Nucleotide modification associated domain-containing protein, from Peptoniphilus (possibly one domain of it): MKEIAEKLVKIYEEKNKQYGNSFTELYNELGPISAITQILHKSNRLKALVKTNNIDSIKDTLIDLANYSMMTLQEIEKREQLSKDNTKY

Starting binder, an 84-residue minibinder: SERDELAEEIEEVYEEAKEKKEEYEEKIEEAVDDEEELEDAKMNRFILSLIIPQLEILKRKVKKGNIKAIKFGLSHFKEFLAEN

Backbone model:
């Protein structure tokens, strides 16, 4: 588990260097609906791929889904930290 | 201009999304016999119902908004439409 998580972080960091903050900037323009839409799209694509033997496409889709999920959680937590109203132990 | 070309692209994607949503709505009304095909149509219609309002917002923002953010969102919506 830990090794996969570390690999995903490396992929995220590489894409962040290439694309900058485009995900964050879109989230700022459209709100959380933009993030949820991307997550639902990737989940729907996995559903379509389940009947295939295209393991490479499944892996790519899982990587995208994991990264969008982590980025969305990061945006949510950043906003909770700024508000400070939601500090519960 | 780049913004004018982007605005045209947003409009094209917006019209395609609306047409696709109508196609899935027709499948749902026809109550297709294939249970999996019906479930796929419902899910794709729902995702399009989220995409369309976002495209409306991007269309309004294209003249002065963040071009990188708009292009990123548009590329995602185009990918969905090409696959579904």
């Amino acid at each position: 588990m830990k090794e996969i998580a570390e690999k995903l972080v490396k992929i995220y960091e590489e894409k962040n260097k290439q694309y900058g903050n485009s995900f964050t900037e879109l989230y700022n323009e459209l709100g959380p609906i933009s993030a949820i839409t991307q997550i639902l799209h990737k989940s729907n694509r996995l559903k379509a791929l389940v009947k295939t033997n295209n393991i490479d496409s499944i892996k790519d889709t899982l990587i995208d889904l994991a990264n969008y999920s982590m980025m969305t959680l990061q945006e949510i937590e950043k906003r909770e930290q700024l508000s400070k109203d939601n500090t519960k132990y | 201009s780049e913004r004018d070309e982007l605005a045209e692209e947003i409009e094209e994607v917006y019209e395609e999304a609306k047409e696709k949503k109508e196609e899935y709505e027709e499948k749902i009304e026809e109550a297709v016999d294939d249970e999996e095909e019906l479930e796929d149509a419902k899910m794709n219609r729902f995702i399009l119902s989220l995409i369309i309002p976002q495209l409306e917002i991007l269309k309004r923002k294209v003249k002065k908004g963040n071009i990188k953010a708009i292009k990123f969102g548009l590329s995602h919506f185009k990918e969905f439409l090409a696959e579904n």

Every structure and every outcome described here is computed by a structure prediction model; none has been tested at the bench.

The first candidate carries one mutation in helix 3 of the binder, histidine 76 to leucine. It outperforms the starting design in silico and becomes the working design. The old His76 packs against Thr37, Gln38 and His41 of the target and hydrogen-bonds to that same His41. Leu76 keeps only the packing on Gln38, and nearby Phe72 of the binder lets go of the target's Phe23. Leucine is greasy and uncharged, with no way to replace the lost hydrogen bond, so the contact list gets shorter while the prediction gets better. The contacts do not explain this gain.

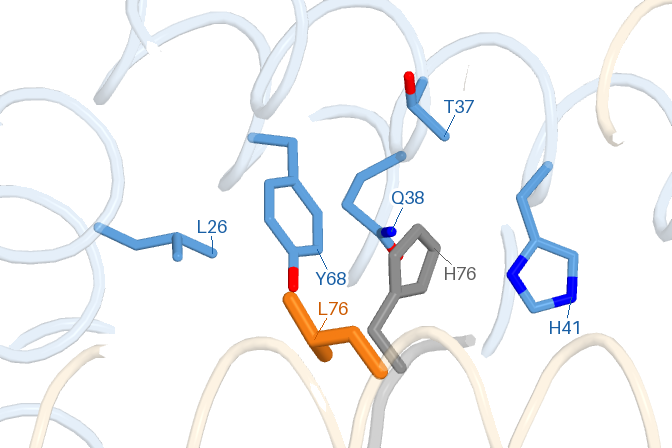
Histidine 76 to leucine, with the old side chain in gray, the new one in orange and the target's Leu26, Thr37, Gln38, His41 and Tyr68 in blue. These views use one predicted model apiece and draw its polar contacts as dashes; the text follows the consensus of the predictions, so the two can differ.

The next candidate combines glutamate 26 to lysine in helix 1, asparagine 66 to serine in the loop before helix 3, and lysine 68 to asparagine in helix 3. Its predicted affinity stays level with that of the working design, which is kept. Residue 26 has no steady contact with the target in either form. Asn66 packs on the target's Glu29; Ser66 hydrogen-bonds to Glu25 through its side chain and to Glu29 through its backbone. Position 68 only grazes the target, before and after. Serine is small but polar, which probably lets it stand in for asparagine beside these acidic residues.

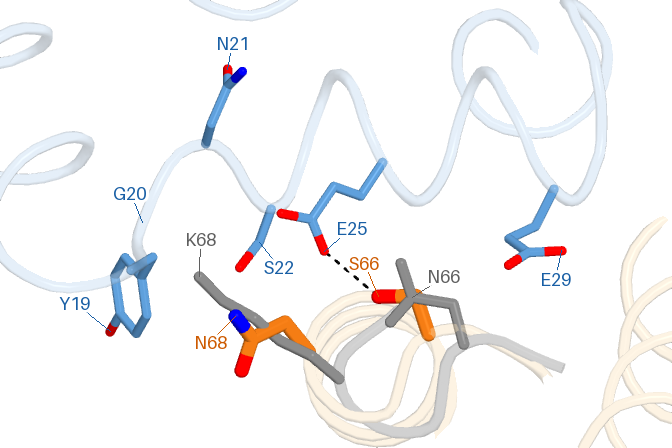
Lysine 68 to asparagine and asparagine 66 to serine, with the target's Tyr19, Gly20, Asn21, Ser22, Glu25 and Glu29.

Phenylalanine 72 to tyrosine, in helix 3, is tested alone. The mutation is predicted to be tolerated, with no real change either way, and the working design stays. Phe72 lies against the target's Ser22 and Leu26, and Tyr72 lies against the same two. Tyrosine is phenylalanine with a hydroxyl added, so the aromatic ring that covers Leu26 is still there. The hydroxyl finds no hydrogen-bond partner on the target, which may be why it brings no benefit.

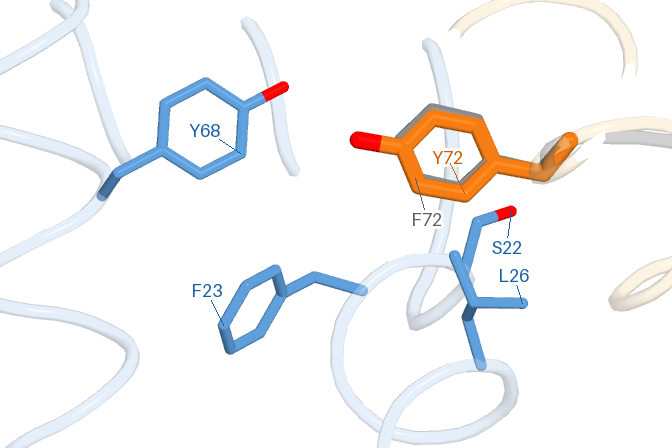
Phenylalanine 72 to tyrosine, with the target's Ser22, Phe23, Leu26 and Tyr68.

Three mutations come together in the following candidate: asparagine 44 to phenylalanine and leucine 58 to asparagine, both in helix 2, and phenylalanine 72 to leucine in helix 3. The combination is predicted to be severely damaging, and it is dropped. In the working design, Asn44 hydrogen-bonds to the target's own Asn44, Leu58 packs on Leu30, and Phe72 covers Ser22 and Leu26. The model does not place the variant reliably enough for its new contacts to be read. Polarity is reversed at two positions and an aromatic ring is lost at the third, any of which could hurt; the candidate cannot say which does.

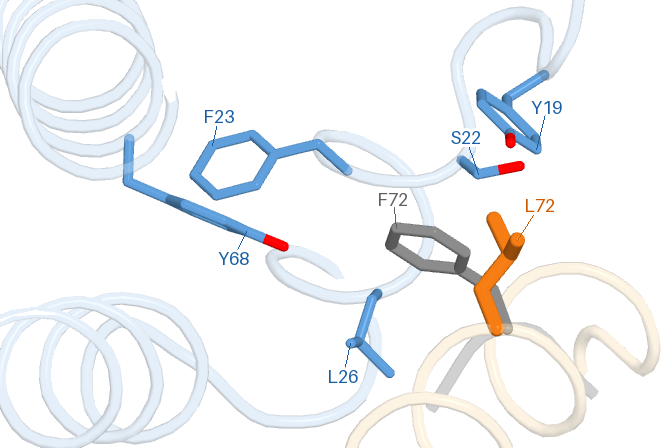
Phenylalanine 72 to leucine, laid onto the earlier design's pose, with the target's Tyr19, Ser22, Phe23, Leu26 and Tyr68.

Phenylalanine 77 to leucine, in helix 3, is the only change in the next candidate. It underperforms the working design in silico, so Phe77 stays. The position has little direct contact with the target: Phe77 brushes Leu30, and Leu77 brushes Gln38 instead. Around it, binder residues Gln54, Phe72 and Leu76 pick up packing on the target's Ser34, Tyr19 and Tyr68, while Ile47 and Asn66 lose theirs on Asn44 and Glu29. Leucine is smaller than phenylalanine and has no ring, so the likeliest reading is that the missing bulk slightly disturbs how the surrounding residues fit.

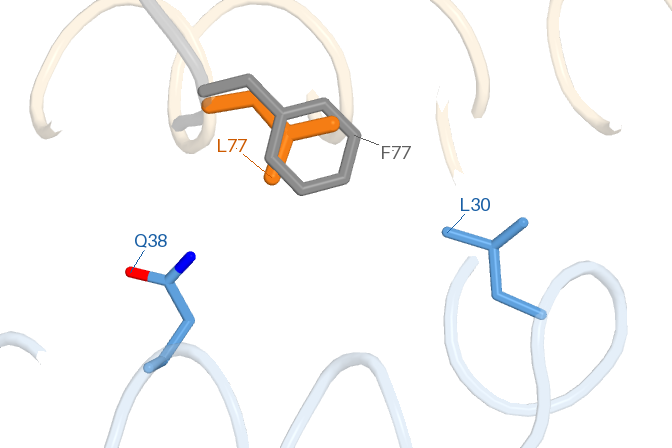
Phenylalanine 77 to leucine, with the target's Leu30 and Gln38.

Glutamine 54 to isoleucine is another single mutation, this time in helix 2. The modelled interface deteriorates badly, and the working design is unchanged. Gln54 does two jobs: it packs on the target's Leu30 and Ile33, and it hydrogen-bonds to Thr37. Isoleucine could in principle serve the two greasy neighbours, but its side chain cannot hydrogen-bond to the threonine. That loss is the probable cause, although the variant's pose is too uncertain to show what replaces the old contacts.

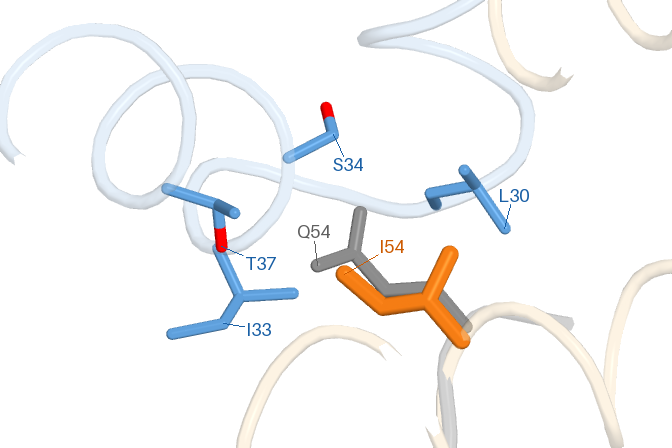
Glutamine 54 to isoleucine, with the target's Leu30, Ile33, Ser34 and Thr37.

Glutamate 83 to aspartate, near the end of helix 3, is also tried by itself. Predicted affinity holds steady, and the working design remains as it was. Glu83 hydrogen-bonds to the target's His41 and forms a salt bridge with Arg45; Asp83 does both as well. Aspartate is shorter by one carbon but carries the same negative charge, which seems to be what matters next to arginine. Elsewhere, Asn66 of the binder loses its packing on Glu29, with no visible cost.

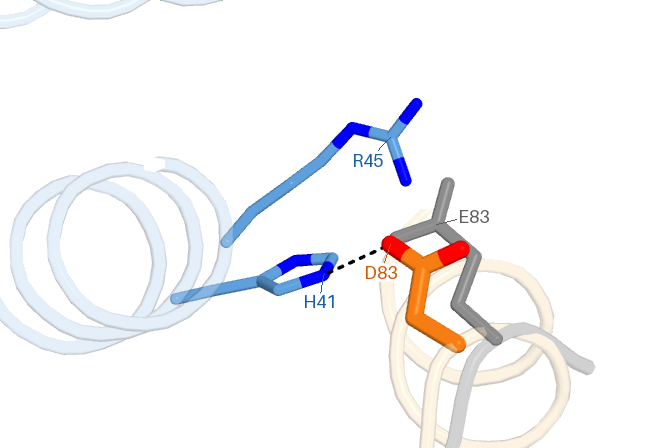
Glutamate 83 to aspartate, with the target's His41 and Arg45.

The next candidate joins isoleucine 47 to glutamine in helix 2 with phenylalanine 77 to leucine and glutamate 83 to glutamine in helix 3. It falls far below the working design in silico and is not kept. Ile47 packs on the target's Leu40 and Asn44, whereas Gln47 keeps only a hydrogen bond to Asn44. Leu77 touches Thr37 lightly. Gln83 still hydrogen-bonds to His41 but, being neutral, loses the salt bridge with Arg45. The binder's Asp40, Asn44 and Phe46 also lose their contacts with Lys47, Asn44 and Leu40. Leucine 77 is already predicted to be harmful alone, but the larger drop here cannot be divided among the three.

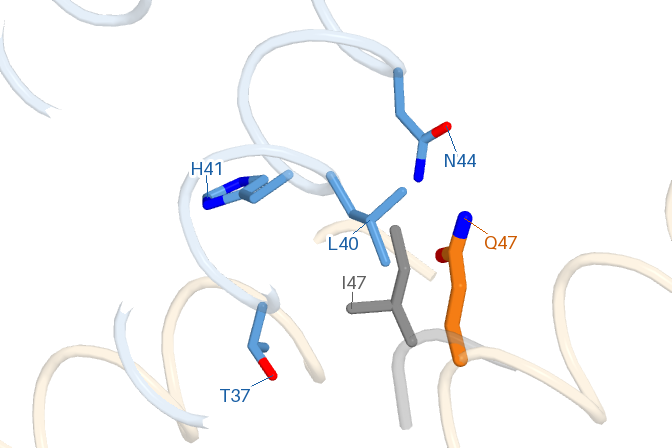
Isoleucine 47 to glutamine, with the target's Thr37, Leu40, His41 and Asn44.

Now asparagine 44 to phenylalanine, isoleucine 47 to glutamate and alanine 69 to glutamine are made together, the first two in helix 2 and the last in helix 3. The set is predicted to be heavily damaging, and the working design stands. Phe44 finds no steady partner where Asn44 had bonded to the target's Asn44. Glu47 gives up packing on Leu40 for hydrogen bonds to Asn44 and the backbone of His41. Gln69 actually gains, packing on Glu25 and Leu26 and bonding to the backbone of Glu25. A charged side chain beside Leu40 is a poor match for a greasy surface, one plausible contributor among three.

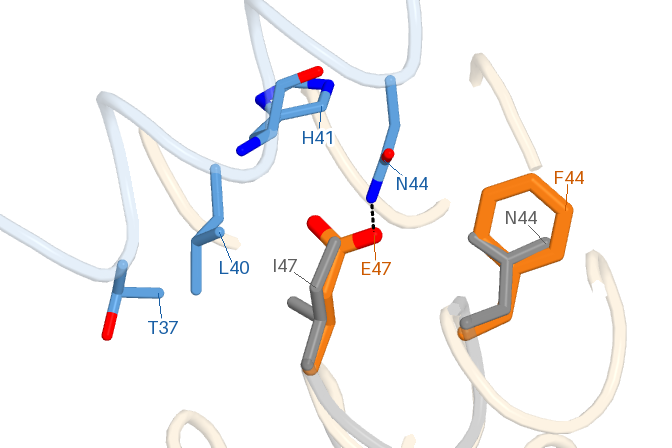
Isoleucine 47 to glutamate and asparagine 44 to phenylalanine, with the target's Thr37, Leu40, His41 and Asn44.

Three helix 2 mutations follow: phenylalanine 46 to leucine, isoleucine 57 to tyrosine and lysine 61 to tyrosine. Together they are predicted to be neutral, and the working design carries on. Leu46 loses the steady packing that Phe46 has on the target's Leu40. Tyr57 still packs on Leu30 and adds packing and a hydrogen bond to Glu29. Tyr61 also packs on Glu29 but, without lysine's positive charge, cannot keep the salt bridge. The new contacts at Glu29 may offset the lost ones, though the candidate shows only the sum.

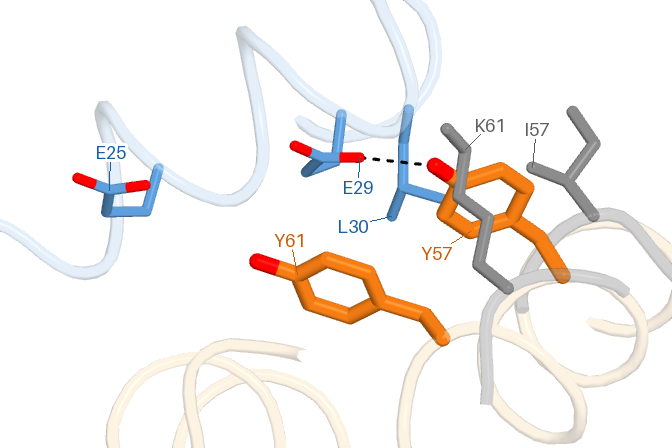
Isoleucine 57 to tyrosine and lysine 61 to tyrosine, with the target's Glu25, Glu29 and Leu30.

The next candidate carries methionine 43 to tyrosine and isoleucine 51 to serine in helix 2, plus glutamate 83 to aspartate in helix 3. It underperforms in silico and is set aside. Tyr43 keeps Met43's packing on the target's Asn44 and adds Leu40, including a hydrogen bond to its backbone. Ser51 hardly reaches Thr37, on which Ile51 packs. Asp83 retains its bonds to His41 and Arg45, and is tolerated when tested alone. Suspicion therefore falls on the other two, perhaps more on serine, which is too small and polar to replace isoleucine's greasy surface.

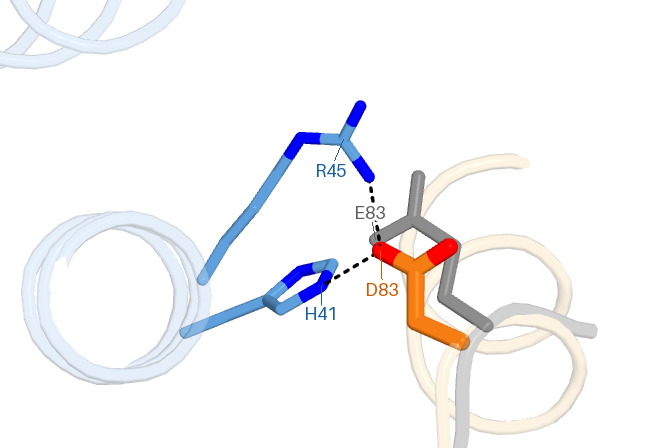
Glutamate 83 to aspartate, with the target's His41 and Arg45.

Proline 53 to isoleucine in helix 2 is now combined with lysine 68 to asparagine and phenylalanine 80 to tyrosine in helix 3. The modelled interface improves, and this candidate becomes the working design. Pro53 has no steady contact with the target, while Ile53 packs on Ile33, greasy against greasy. Tyr80 packs on His41 just as Phe80 did. Asn68 still only skims the surface, near Glu25, and the backbone of Asn66 gains a hydrogen bond to Glu29. Asp40 loses its salt bridge with Lys47. The new packing by Ile53 is a reasonable explanation, but the three mutations are never separated.

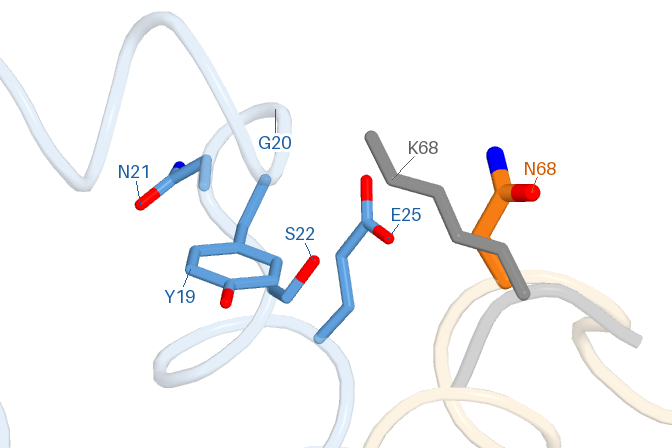
Lysine 68 to asparagine, with the target's Tyr19, Gly20, Asn21, Ser22 and Glu25.

On this new background, isoleucine 47 to glutamine and leucine 50 to asparagine in helix 2 are joined by asparagine 84 to tyrosine at the binder's end. Predicted affinity falls, and the candidate is not carried forward. Gln47 still packs on the target's Leu40 and bonds to the backbone of Thr37, but loses Asn44. Asn50 remains against Ile33, and Tyr84 barely meets His41. Ile51 loses Thr37, and the bond between the two chains' Asn44 residues disappears. Two greasy side chains have become polar on a largely greasy stretch, which may be the cost, though neither is tested alone.

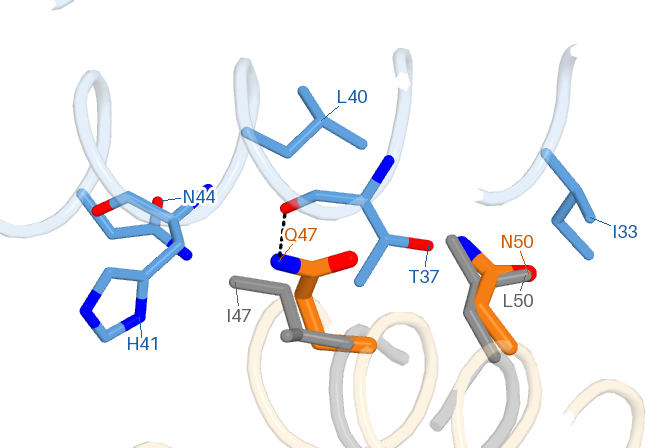
Isoleucine 47 to glutamine and leucine 50 to asparagine, with the target's Ile33, Thr37, Leu40, His41 and Asn44.

Leucine 50 to lysine, isoleucine 57 to phenylalanine and leucine 58 to tyrosine, all in helix 2, make up the next candidate. The combination is predicted to be strongly damaging, leaving the working design in place. Lys50 packs on the target's Ile33 and Thr37. Phe57 shifts from Leu30 to Leu26 and Glu29, and Tyr58 loses its hold on Leu30. Ile47, Ile51 and Ile53 all lose packing, and the binder's Glu79 ends up near Asp64 of the target, where like charges repel. Lysine's charge beside Ile33 is a likely problem, but the two bulky aromatics could matter as much.

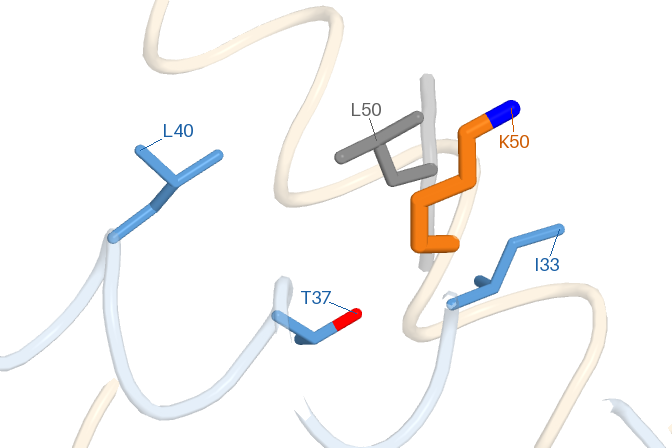
Leucine 50 to lysine, with the target's Ile33, Thr37 and Leu40.

Next come isoleucine 47 to glutamine in helix 2 and, in helix 3, alanine 69 to valine and tyrosine 80 to leucine. The trio does far worse than the working design in silico and is discarded. Gln47 trades packing on the target's Leu40 for a hydrogen bond to its backbone, and still meets Asn44. Val69 packs more widely, on Glu25, Leu26 and Glu29, and Leu80 stays on His41 without an aromatic ring. Ile51 and Leu58 lose Thr37 and Leu30. The gains by valine evidently do not rescue the set, and the contacts do not single out a culprit.

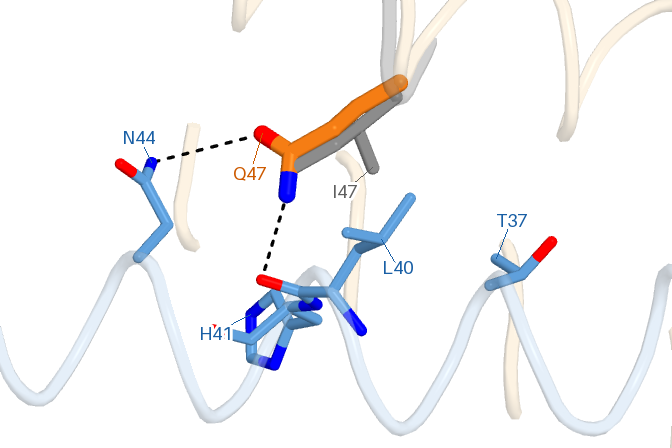
Isoleucine 47 to glutamine, with the target's Thr37, Leu40, His41 and Asn44.

Aspartate 40 to asparagine, in helix 2, is tested singly. It makes no meaningful difference to the prediction, and Asp40 is retained. In the working design Asp40 merely brushes the target's Asn44, and Asn40 does the same. The mutation removes a negative charge, but at this stage that charge has no salt bridge to lose, which fits the flat result.

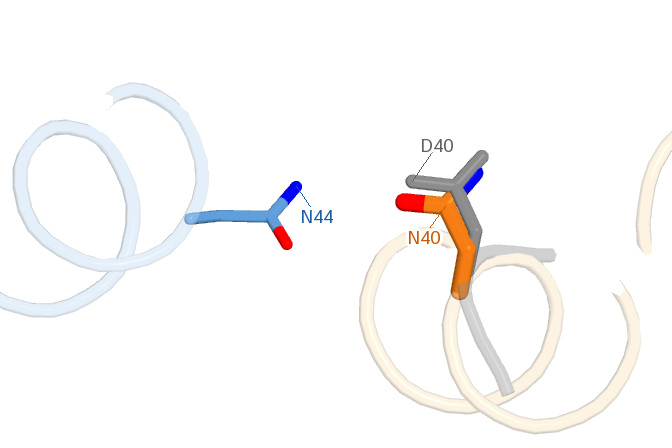
Aspartate 40 to asparagine, with the target's Asn44.

Glycine 73 to glutamate, in helix 3, is the sole change in the candidate that follows. It is predicted to be highly damaging, so the glycine stays. Gly73 scarcely touches the target's Leu26. Glu73 packs on Leu26 and Ser22 and hydrogen-bonds to Ser22, yet Ile47, Ile51 and Ile53 lose their packing on Asn44, Thr37 and Ile33. Glycine has no side chain, so a long charged one probably crowds a tight spot and costs more than its own contacts return.

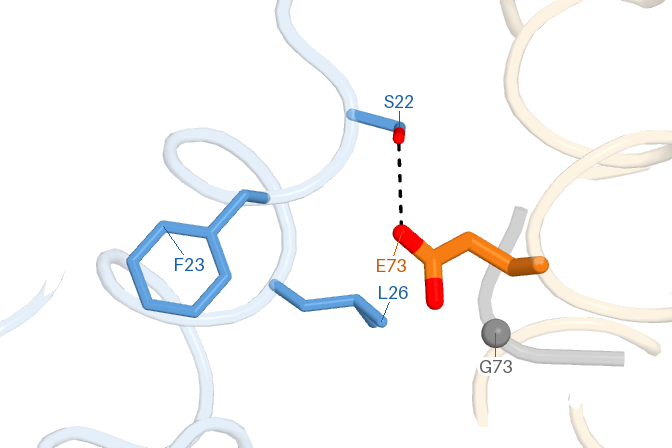
Glycine 73 to glutamate, with the target's Ser22, Phe23 and Leu26.

Another candidate brings together glutamate 29 to lysine in helix 1, phenylalanine 46 to leucine in helix 2 and leucine 76 to glutamine in helix 3. Predicted affinity neither rises nor falls appreciably, and the working design is kept. The binder's residue 29 has no steady contact in either form. Leu46 only lightly touches the target's Leu40. Gln76 keeps the packing on Gln38 and adds a hydrogen bond to Tyr68, while Ile51 loses Thr37. Glutamine's polar end suits the tyrosine hydroxyl, which may balance the small losses elsewhere.

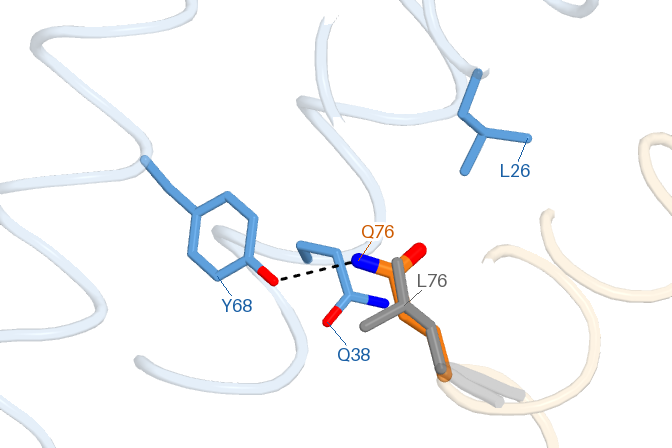
Leucine 76 to glutamine, with the target's Leu26, Gln38 and Tyr68.

The best design overall is the one with isoleucine 53, asparagine 68, leucine 76 and tyrosine 80, and it is predicted to outperform the starting binder: SERDELAEEIEEVYEEAKEKKEEYEEKIEEAVDDEEELEDAKMNRFILSLIIIQLEILKRKVKKGNINAIKFGLSLFKEYLAEN

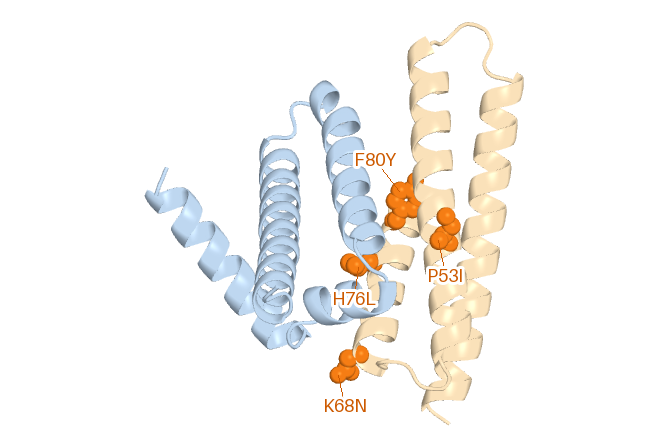
The whole final complex, with the target in pale blue, the binder in pale orange and the side chains that differ from the start as orange spheres.

The predictions favor a binder whose helix 2 lays a greasy face along the target's Leu30, Ile33, Thr37 and Leu40. Positions 47, 50, 51, 53 and 58 do this with isoleucine or leucine. Polar or charged replacements at 47, 50 and 51 appear only in losing combinations, so they are best avoided, though none is proven guilty. Within that face, position 54 needs glutamine, which can both pack and hydrogen-bond to Thr37; this is one of the clearest lessons, because isoleucine fails there alone. Asparagine suits position 44, facing the target's Asn44, and phenylalanine there appears only in heavy losses.

In helix 3, an aromatic at 72 covers Leu26, with phenylalanine and tyrosine equally good. Phenylalanine is favored at 77 and glycine at 73, where a large charged side chain is predicted to be costly. Leucine at 76 improves on histidine, and glutamine looks acceptable in combination. An aromatic at 80 sits well on His41. An acid at 83 suits His41 and Arg45, and its length matters little. Lysine 61 pairs with the acidic Glu29, but tyrosine is tolerated there alongside other changes, so that salt bridge may not be essential. New contacts alone are a poor guide: glutamate 73 gains several and still loses heavily.